A binder for integration host factor subunit beta has to match a surface of mixed chemistry. The target's helices and strands present aromatic and aliphatic side chains, flanked by lysines and arginines. The problem is to cover the nonpolar groups without crowding them, while leaving nearby charges either paired or open to water.

Target sequence: MRKADLINQISDKTGIPKVDVLVTLETMFKEVKSSLAAGENIYIRGFGSFITKKRAAKIGRNIKKNIAVEIPEHFIPAFKPAKEFMQEIKSSKNIKENSEKGDENEEMA

The starting binder is a three-helix miniprotein of 83 residues: GLSAQEAIEIIFGASVKVFFEKYKFHSYKDAGNAMANFMVDFFKEIFGGEYSDDDIKEMRKDQRAETIEFFSKVFAEIKKENQ

Here is the predicted structure of the unmutated complex.
Amino acid sequence: MRKADLINQISDKTGIPKVDVLVTLETMFKEVKSSLAAGENIYIRGFGSFITKKRAAKIGRNIKKNIAVEIPEHFIPAFKPAKEFMQEIKSSKNIKENSEKGDENEEMA
Amino acid sequence: GLSAQEAIEIIFGASVKVFFEKYKFHSYKDAGNAMANFMVDFFKEIFGGEYSDDDIKEMRKDQRAETIEFFSKVFAEIKKENQ
Repeated sequence: MRKADLINQISDKTGIPKVDVLVTLETMFKEVKSSLAAGENIYIRGFGSFITKKRAAKIGRNIKKNIAVEIPEHFIPAFKPAKEFMQEIKSSKNIKENSEKGDENEEMA
Repeated sequence: GLSAQEAIEIIFGASVKVFFEKYKFHSYKDAGNAMANFMVDFFKEIFGGEYSDDDIKEMRKDQRAETIEFFSKVFAEIKKENQ
């Protein structure tokens, strides 16, 4: 799903003009980015958590200059779904049908 | 007005629901892979081009592990409820 499609859906649902939805959404994205860059997790009730994971420093290569470049330790984002989000997904007809078929031959918990 | 948290919940929830309603998944692994790819694409949108291709590859690997485990539990719970 594209960003423009999301903006249209929010605008239609709320009555807020599309340009105002866009500005708010981009501001929210900046706040999510800023929080995770500061090492602060974001916990969203009923949904899940946006967190960061550390990547160790390593030596990369600048292929154009054929030289070694140090890539320092840094963080990458991740999402951890909450159990409450599981309840919403379980109501999906497609997931329900495939869960009964797709796992018949596998040992799973 | 709409709070930032409410916007995230509406956007992400609607996207995930529409996404999974349109796909046929034959296993919890397929569902987990699909969600992981969606989440990494979402992070690419938020952070723009700040991550290298290598970082994107690691994000997909980590996210797949998380979401495959999550859907394993989802599928197991559905089976238990249908007994």

None of these binders has been made or assayed, and all structures and binding effects are computed. Every mutation is in the binder, and each design is compared with the baseline, the best design up to that point.

## Design 1: F43V

Binder Phe43, in helix 2, rests against target Phe50, Pro77, Ala78 and Phe79. The F43V variant is predicted to lose much of its affinity and is set aside. No reliable complex emerges, probably because valine cannot fill the space that the ring occupies.

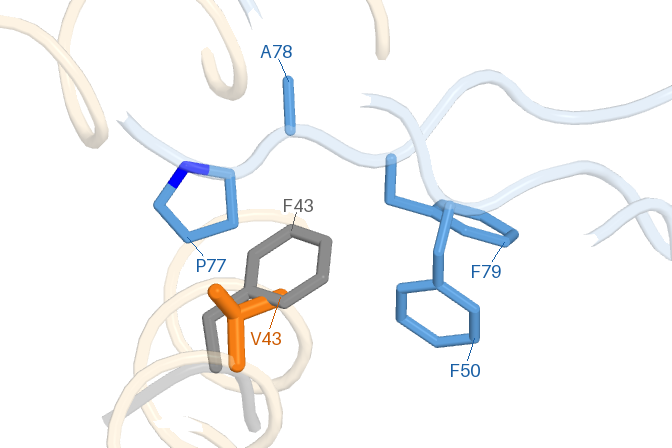
F43V beside target Phe50, Pro77, Ala78 and Phe79, with the old side chain gray, the new one orange and target residues blue. Dashes in these pictures mark polar contacts in a single prediction; the text follows the consensus of the predictions, so the two can differ.

## Design 2: D55N and N82D

Two changes are made to helix 3: D55N and N82D. Binder Asp55 forms a salt bridge with target Arg55, hydrogen-bonds to His74 and touches Ile76, while binder Asn82 hydrogen-bonds to target Glu100. Predicted binding is essentially unchanged, and neither is kept. Asn55 only grazes target His74, the neighboring binder Asp54 loses its salt bridges, and Asp82 sits near the like charge of Glu100. These contacts do not explain the tolerance.

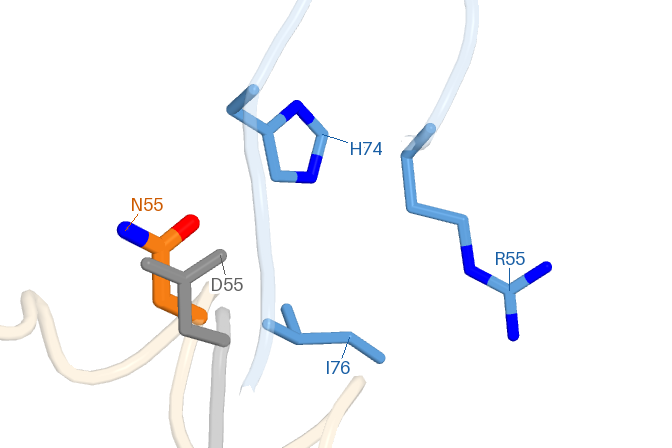
D55N with target Arg55, His74 and Ile76.

## Design 3: F12W and F71D

F12W enlarges a helix 1 ring that contacts target Phe47 and Phe79, and F71D replaces a helix 3 ring lying on target Ile89. Predicted target engagement is greatly reduced, so the baseline stands. The variant has no dependable pose. Crowding by tryptophan or a charge against nonpolar surface could each be responsible.

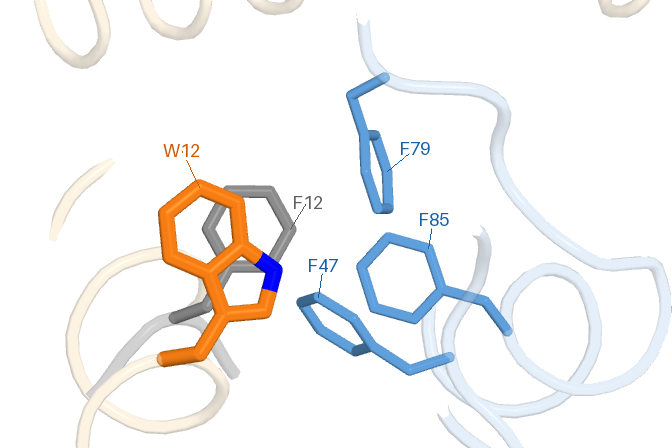
F12W laid onto the earlier design's pose, with target Phe47, Phe79 and Phe85.

## Design 4: I11A

Binder Ile11, in helix 1, touches target Leu6, Ile10, Leu25 and Met28. Against the target, the I11A variant is predicted to perform better, and it becomes the baseline. Alanine retains only Leu25, but binder Ser15 now reaches target Leu6 and binder Glu45 reaches target Lys3. Removing a beta-branched side chain may let the helix settle more comfortably.

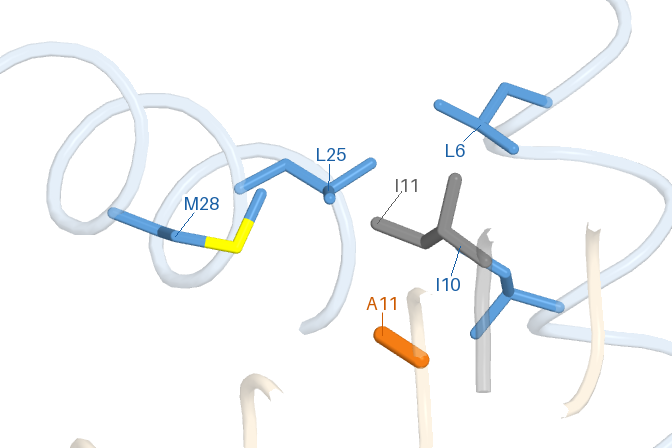
I11A with target Leu6, Ile10, Leu25 and Met28.

## Design 5: M39Y

Binder Met39, in helix 2, lies against target Phe50 and Phe79. The M39Y variant loses predicted affinity and is dropped. Tyrosine keeps both partners, but binder Tyr23 loses its backbone hydrogen bond to target Asn94, and packing on target Ile76 thins. The rigid ring may displace the binder where flexible methionine adapts.

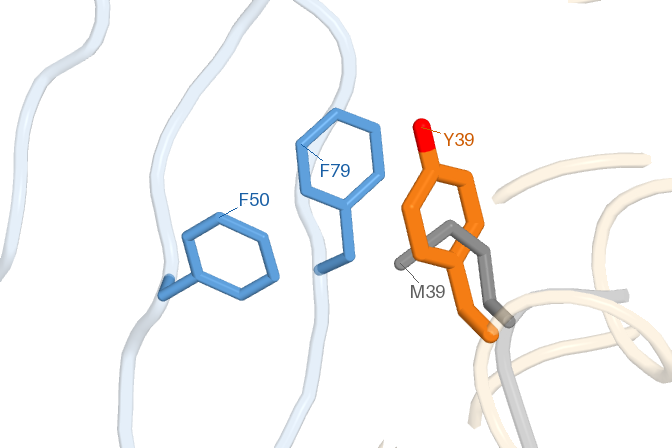
M39Y with target Phe50 and Phe79.

## Design 6: D54E and T67Y

Helix 3 receives D54E and T67Y. Binder Asp54 pairs with target Arg55 and Lys58, whereas binder Thr67 scarcely reaches target Pro81. The computed outcome is no real change in binding, and the baseline stays. Glu54 has no stable partner, while Tyr67 covers Pro81 and hydrogen-bonds to the backbone of target Phe79. The loss and gain may cancel.

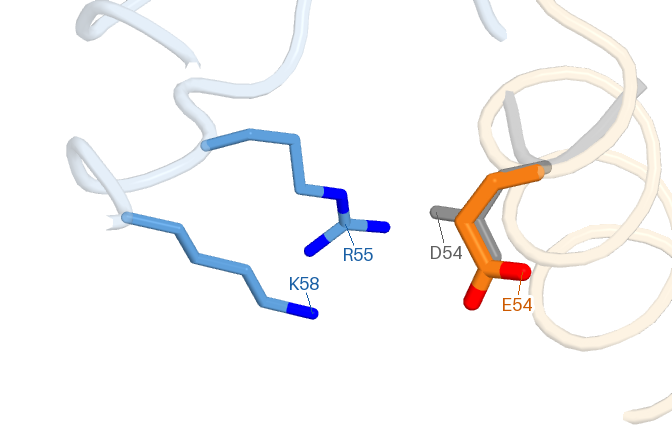
D54E with target Arg55 and Lys58.

## Design 7: Y51W and F75L

Y51W alters a loop residue touching target Ile76 and Pro77, and F75L a helix 3 residue touching target Ile95 and Ser99. Modelled engagement falls far below the baseline, and both are discarded. Trp51 keeps only Pro77, Leu75 shifts to target Glu97, and binder Glu50 loses its salt bridge to target Lys33. Either change of shape could disturb the fit.

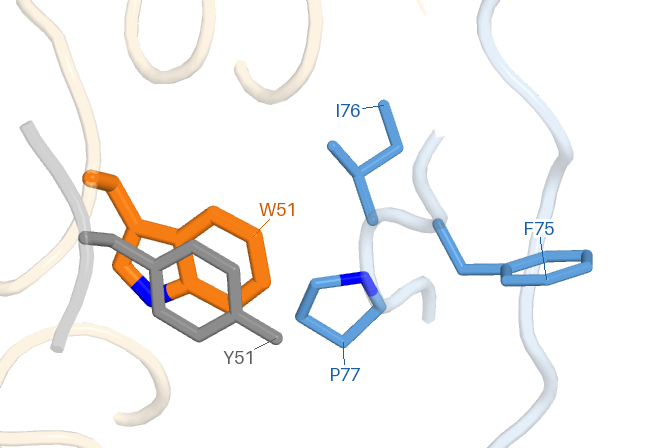
Y51W with the target's Phe75, Ile76 and Pro77.

## Design 8: F38L and K73Y

Binder Phe38, in helix 2, contacts target Met1, and binder Lys73, in helix 3, brushes target Met86. The variant with F38L and K73Y is predicted to perform far worse than the baseline and is not retained. Without a trustworthy pose, the cost of removing one ring cannot be separated from that of adding another.

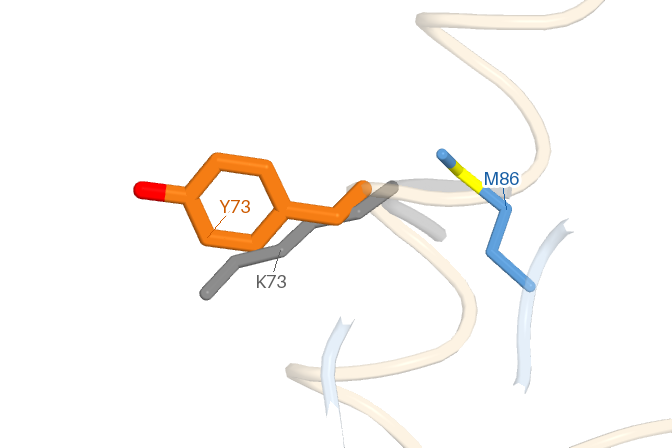
K73Y with target Met86.

## Design 9: M59I and Q63Y

In helix 3, binder Met59 covers target Ile76 and Pro77, while binder Gln63 touches target Phe79 and hydrogen-bonds to its backbone. With M59I and Q63Y, the binder suffers a large predicted loss of affinity, leaving the baseline in place. No convincing complex forms. Isoleucine's shorter reach or the missing glutamine amide may loosen the hold on this target strand.

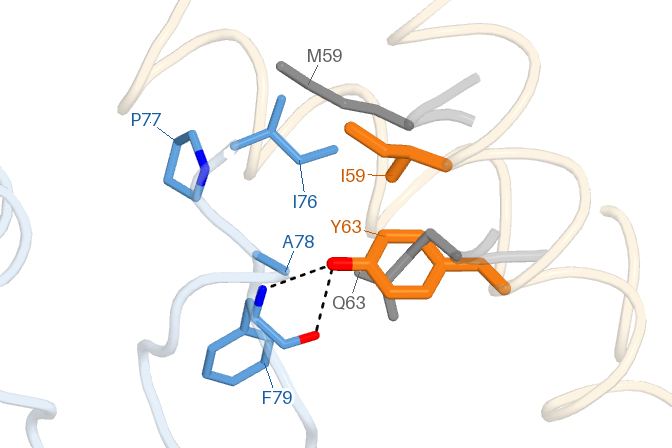
M59I and Q63Y with target Ile76, Pro77, Ala78 and Phe79.

## Design 10: F75I

A single change, F75I, replaces the helix 3 ring that meets target Ile95 and Ser99. The predicted outcome is a steep decline in binding, and the mutation is dropped. The binder cannot be placed reliably. Consistent with design 7, a branched aliphatic side chain appears to be a poor substitute for this ring.

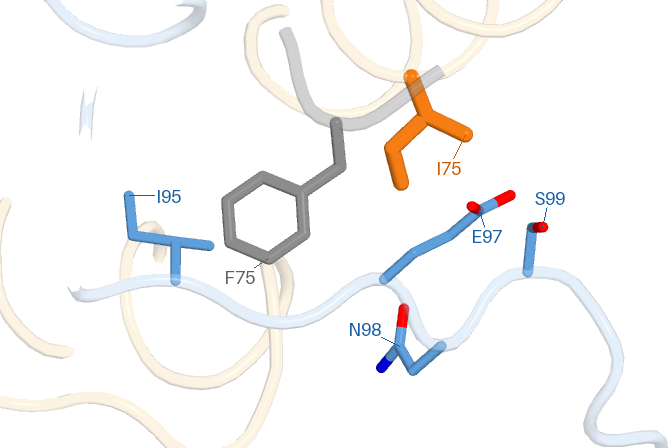
F75I with target Ile95, Glu97, Asn98 and Ser99.

## Design 11: S15R and F43M

S15R lengthens a helix 1 residue beside target Leu6, and F43M replaces the ring lying on target Phe50, Pro77, Ala78 and Phe79. Computed engagement is sharply reduced, so neither carries forward. No credible pose results. Loss of the ring would fit design 1, although a bulky cation beside leucine may also contribute.

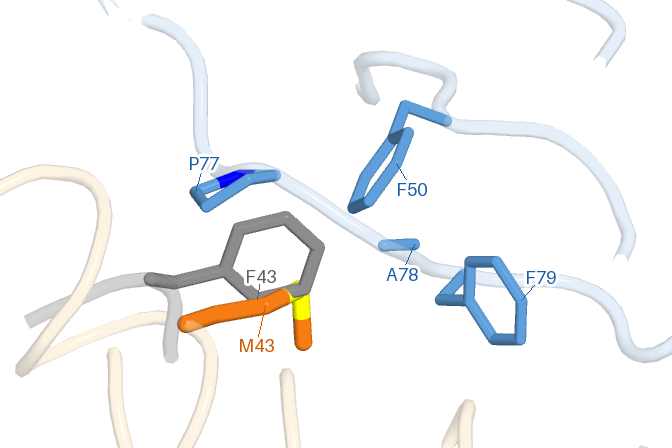
F43M with target Phe50, Pro77, Ala78 and Phe79.

## Design 12: M35K

Binder Met35, in helix 2, sits against target Phe79 and Phe85. The M35K variant is expected to perform far worse than the baseline and is set aside. Its position on the target is unresolved. The likely cause is the cost of stripping water from a charged amine in a nonpolar patch.

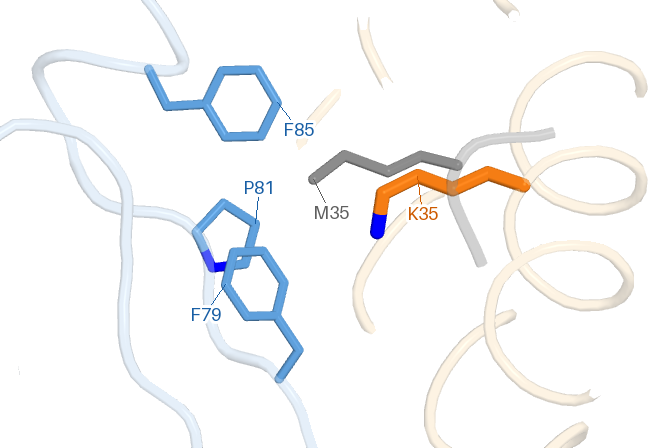
M35K with target Phe79, Pro81 and Phe85.

## Design 13: A11L and F42M

Binder Ala11 touches target Leu25, and binder Phe42, in helix 2, contacts target Leu6, Met28, Phe29 and Phe50. The variant with A11L and F42M roughly keeps its predicted affinity and does not replace the baseline. Leu11 adds target Ile10 and Thr24, while Met42 retains only Phe29. The effects may offset each other, so smaller is not necessarily better at position 11.

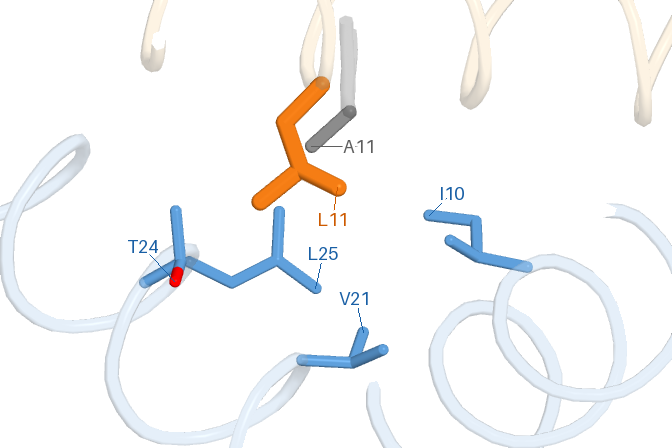
A11L with target Ile10, Val21, Thr24 and Leu25.

## Design 14: D55N

D55N is now made alone, neutralizing the aspartate that engages target Arg55, His74 and Ile76. The outcome is a large decline in predicted binding, and aspartate stays. Asn55 makes no lasting contact, and binder Asp54 again loses its salt bridges to target Arg55 and Lys58. Weaker charge pairing is a plausible cause, but its cost seems to depend on context: design 2, which has Ile11 and Asp82, tolerates the same mutation.

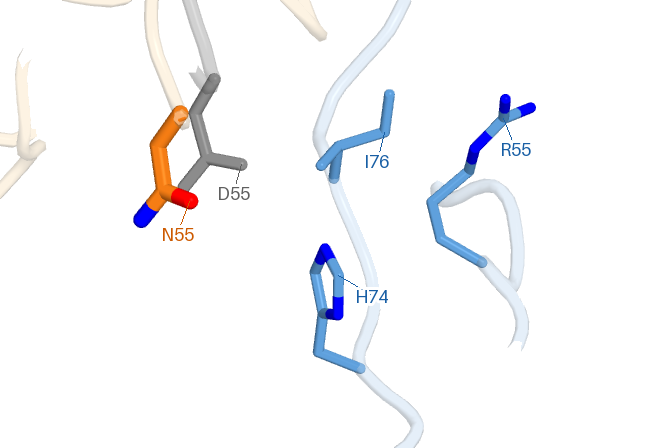
D55N beside target Arg55, His74 and Ile76.

## Design 15: V74A

V74A trims a helix 3 side chain resting on target Met86. Predicted engagement is reduced relative to the baseline, which keeps valine. Alanine contacts target Ile89 instead, and the binder gives up contacts with target Lys3 and Lys53 and a hydrogen bond to Asn94. The smaller residue may change how the binder sits.

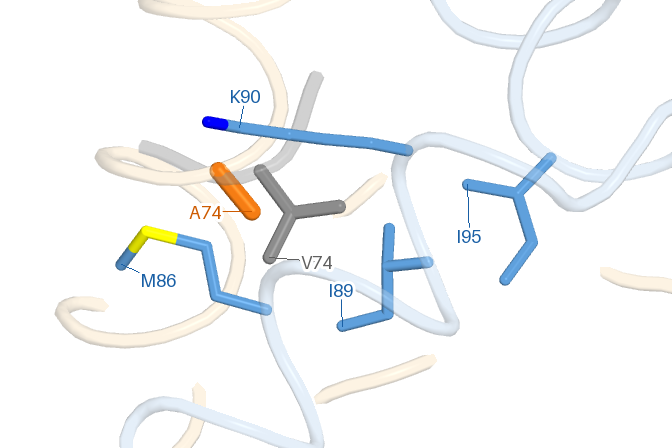
V74A with target Met86, Ile89, Lys90 and Ile95.

## Design 16: F20L and K22S

In helix 1, binder Phe20 touches target Ile89 and makes a backbone hydrogen bond to Asn94, while binder Lys22 skims target Gln9 and Asn94. The variant with F20L and K22S is predicted to outperform the baseline, and both carry forward. Leu20 preserves the old contacts, and Ser22 remains peripheral. Elsewhere, binder Ile8 gains target Val32 and binder Phe47 gains target Leu36. Reduced bulk may ease the fit, but the local contacts single out neither mutation.

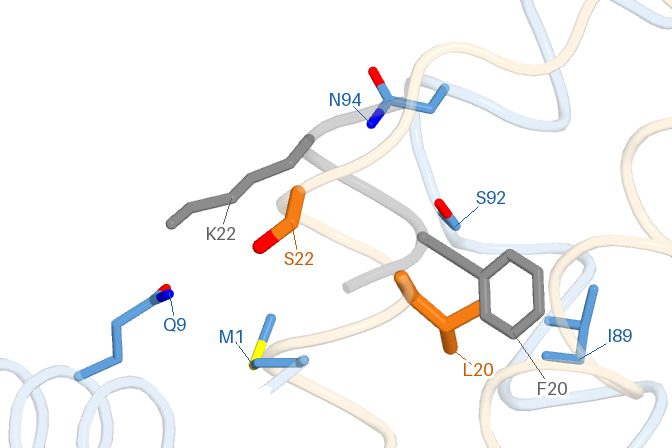
F20L and K22S with target Met1, Gln9, Ile89, Ser92 and Asn94.

## Design 17: F12H and Y51R

Binder Phe12 now nestles among target Ile44, Phe47, Phe50 and Phe79, and binder Tyr51 lies on target Ile76 and Pro77. The variant with F12H and Y51R loses much of its predicted affinity and is discarded. No reliable pose is found. Both mutations bring more polar groups to nonpolar surfaces, so either could account for the loss.

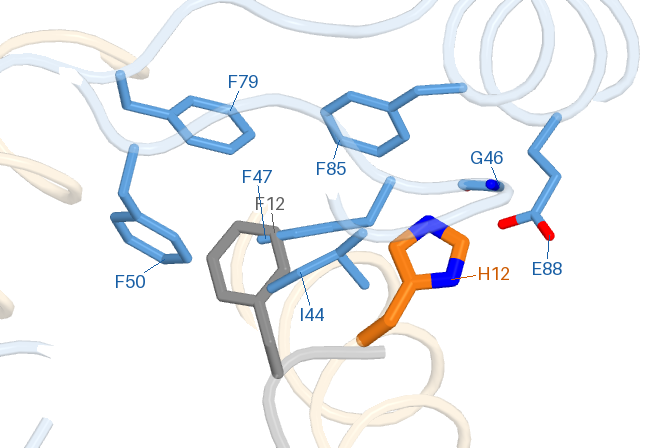
F12H with target residues including Ile44, Phe47, Phe50 and Phe79.

## Design 18: V16W and F70V

The binder receives V16W in helix 1 and F70V in helix 3. Its Val16 contacts target Phe47 and Phe85, and its Phe70 spans target Pro81, Phe85, Met86 and Ile89. Computed binding declines sharply, and neither is kept. Trp16 trades Phe47 for Ile89, Val70 holds only Pro81 and Met86, and the start of helix 1 loses contacts. Added bulk on one helix apparently cannot replace a ring on the other, and may itself interfere.

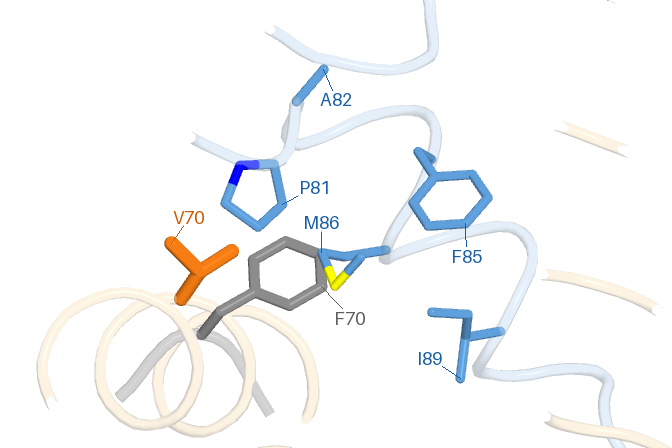
F70V with target Pro81, Ala82, Phe85, Met86 and Ile89.

## Design 19: I8N and M35F

I8N replaces a helix 1 residue touching target Met28, Glu31, Val32, Ile42 and Ile44, and M35F a helix 2 residue that now contacts only target Phe85. Predicted engagement improves, making this the baseline. Phe35 reaches both target Phe79 and Phe85, Asn8 keeps only Met28, and binder Ser22 gains a hydrogen bond to target Gln9. Aromatic packing may outweigh the lost isoleucine contacts, though neither mutation is examined alone.

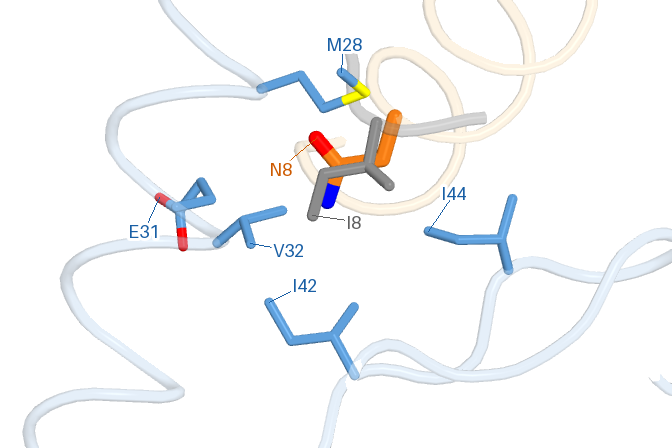
I8N with target Met28, Glu31, Val32, Ile42 and Ile44.

## The resulting binder

Design 19 is the best overall, with predicted binding far better than that of the start. It carries I8N, I11A, F20L, K22S and M35F.

Final sequence: GLSAQEANEIAFGASVKVFLESYKFHSYKDAGNAFANFMVDFFKEIFGGEYSDDDIKEMRKDQRAETIEFFSKVFAEIKKENQ

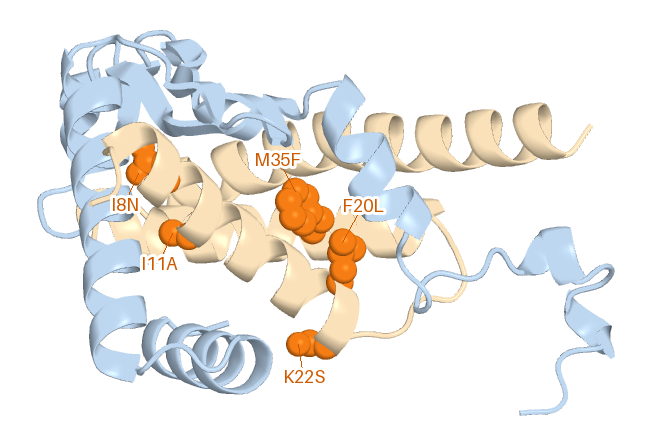
The final complex, with the target pale blue, the binder pale orange and side chains that differ from the start as orange spheres.

## What the target favors

The predictions favor a nonpolar, largely aromatic core over target Phe47, Phe50, Phe79 and Phe85, supplied by binder Phe12, Val16, Phe35, Met39, Phe43 and Phe70. Single mutations support phenylalanine over valine at position 43, methionine over tyrosine at 39, and a nonpolar residue over lysine at 35. Along helix 3, they also support keeping Val74 and Phe75. The evidence for binder Phe12, Tyr51, Met59, Gln63, Phe70 and Phe71 is less direct, because each changes only alongside another residue.

At the edges, the models favor binder Asp54 and Asp55 facing target Arg55 and Lys58, although the penalty for disturbing them varies. Helix 1 accommodates less bulk, with alanine preferred to isoleucine at position 11 and Leu20 and Ser22 favored as a pair, so a longer list of contacts does not by itself make a better design. The predictions argue against shrinking the core rings, forcing larger ones into already fitted positions, and placing charge against the target's aromatic surface.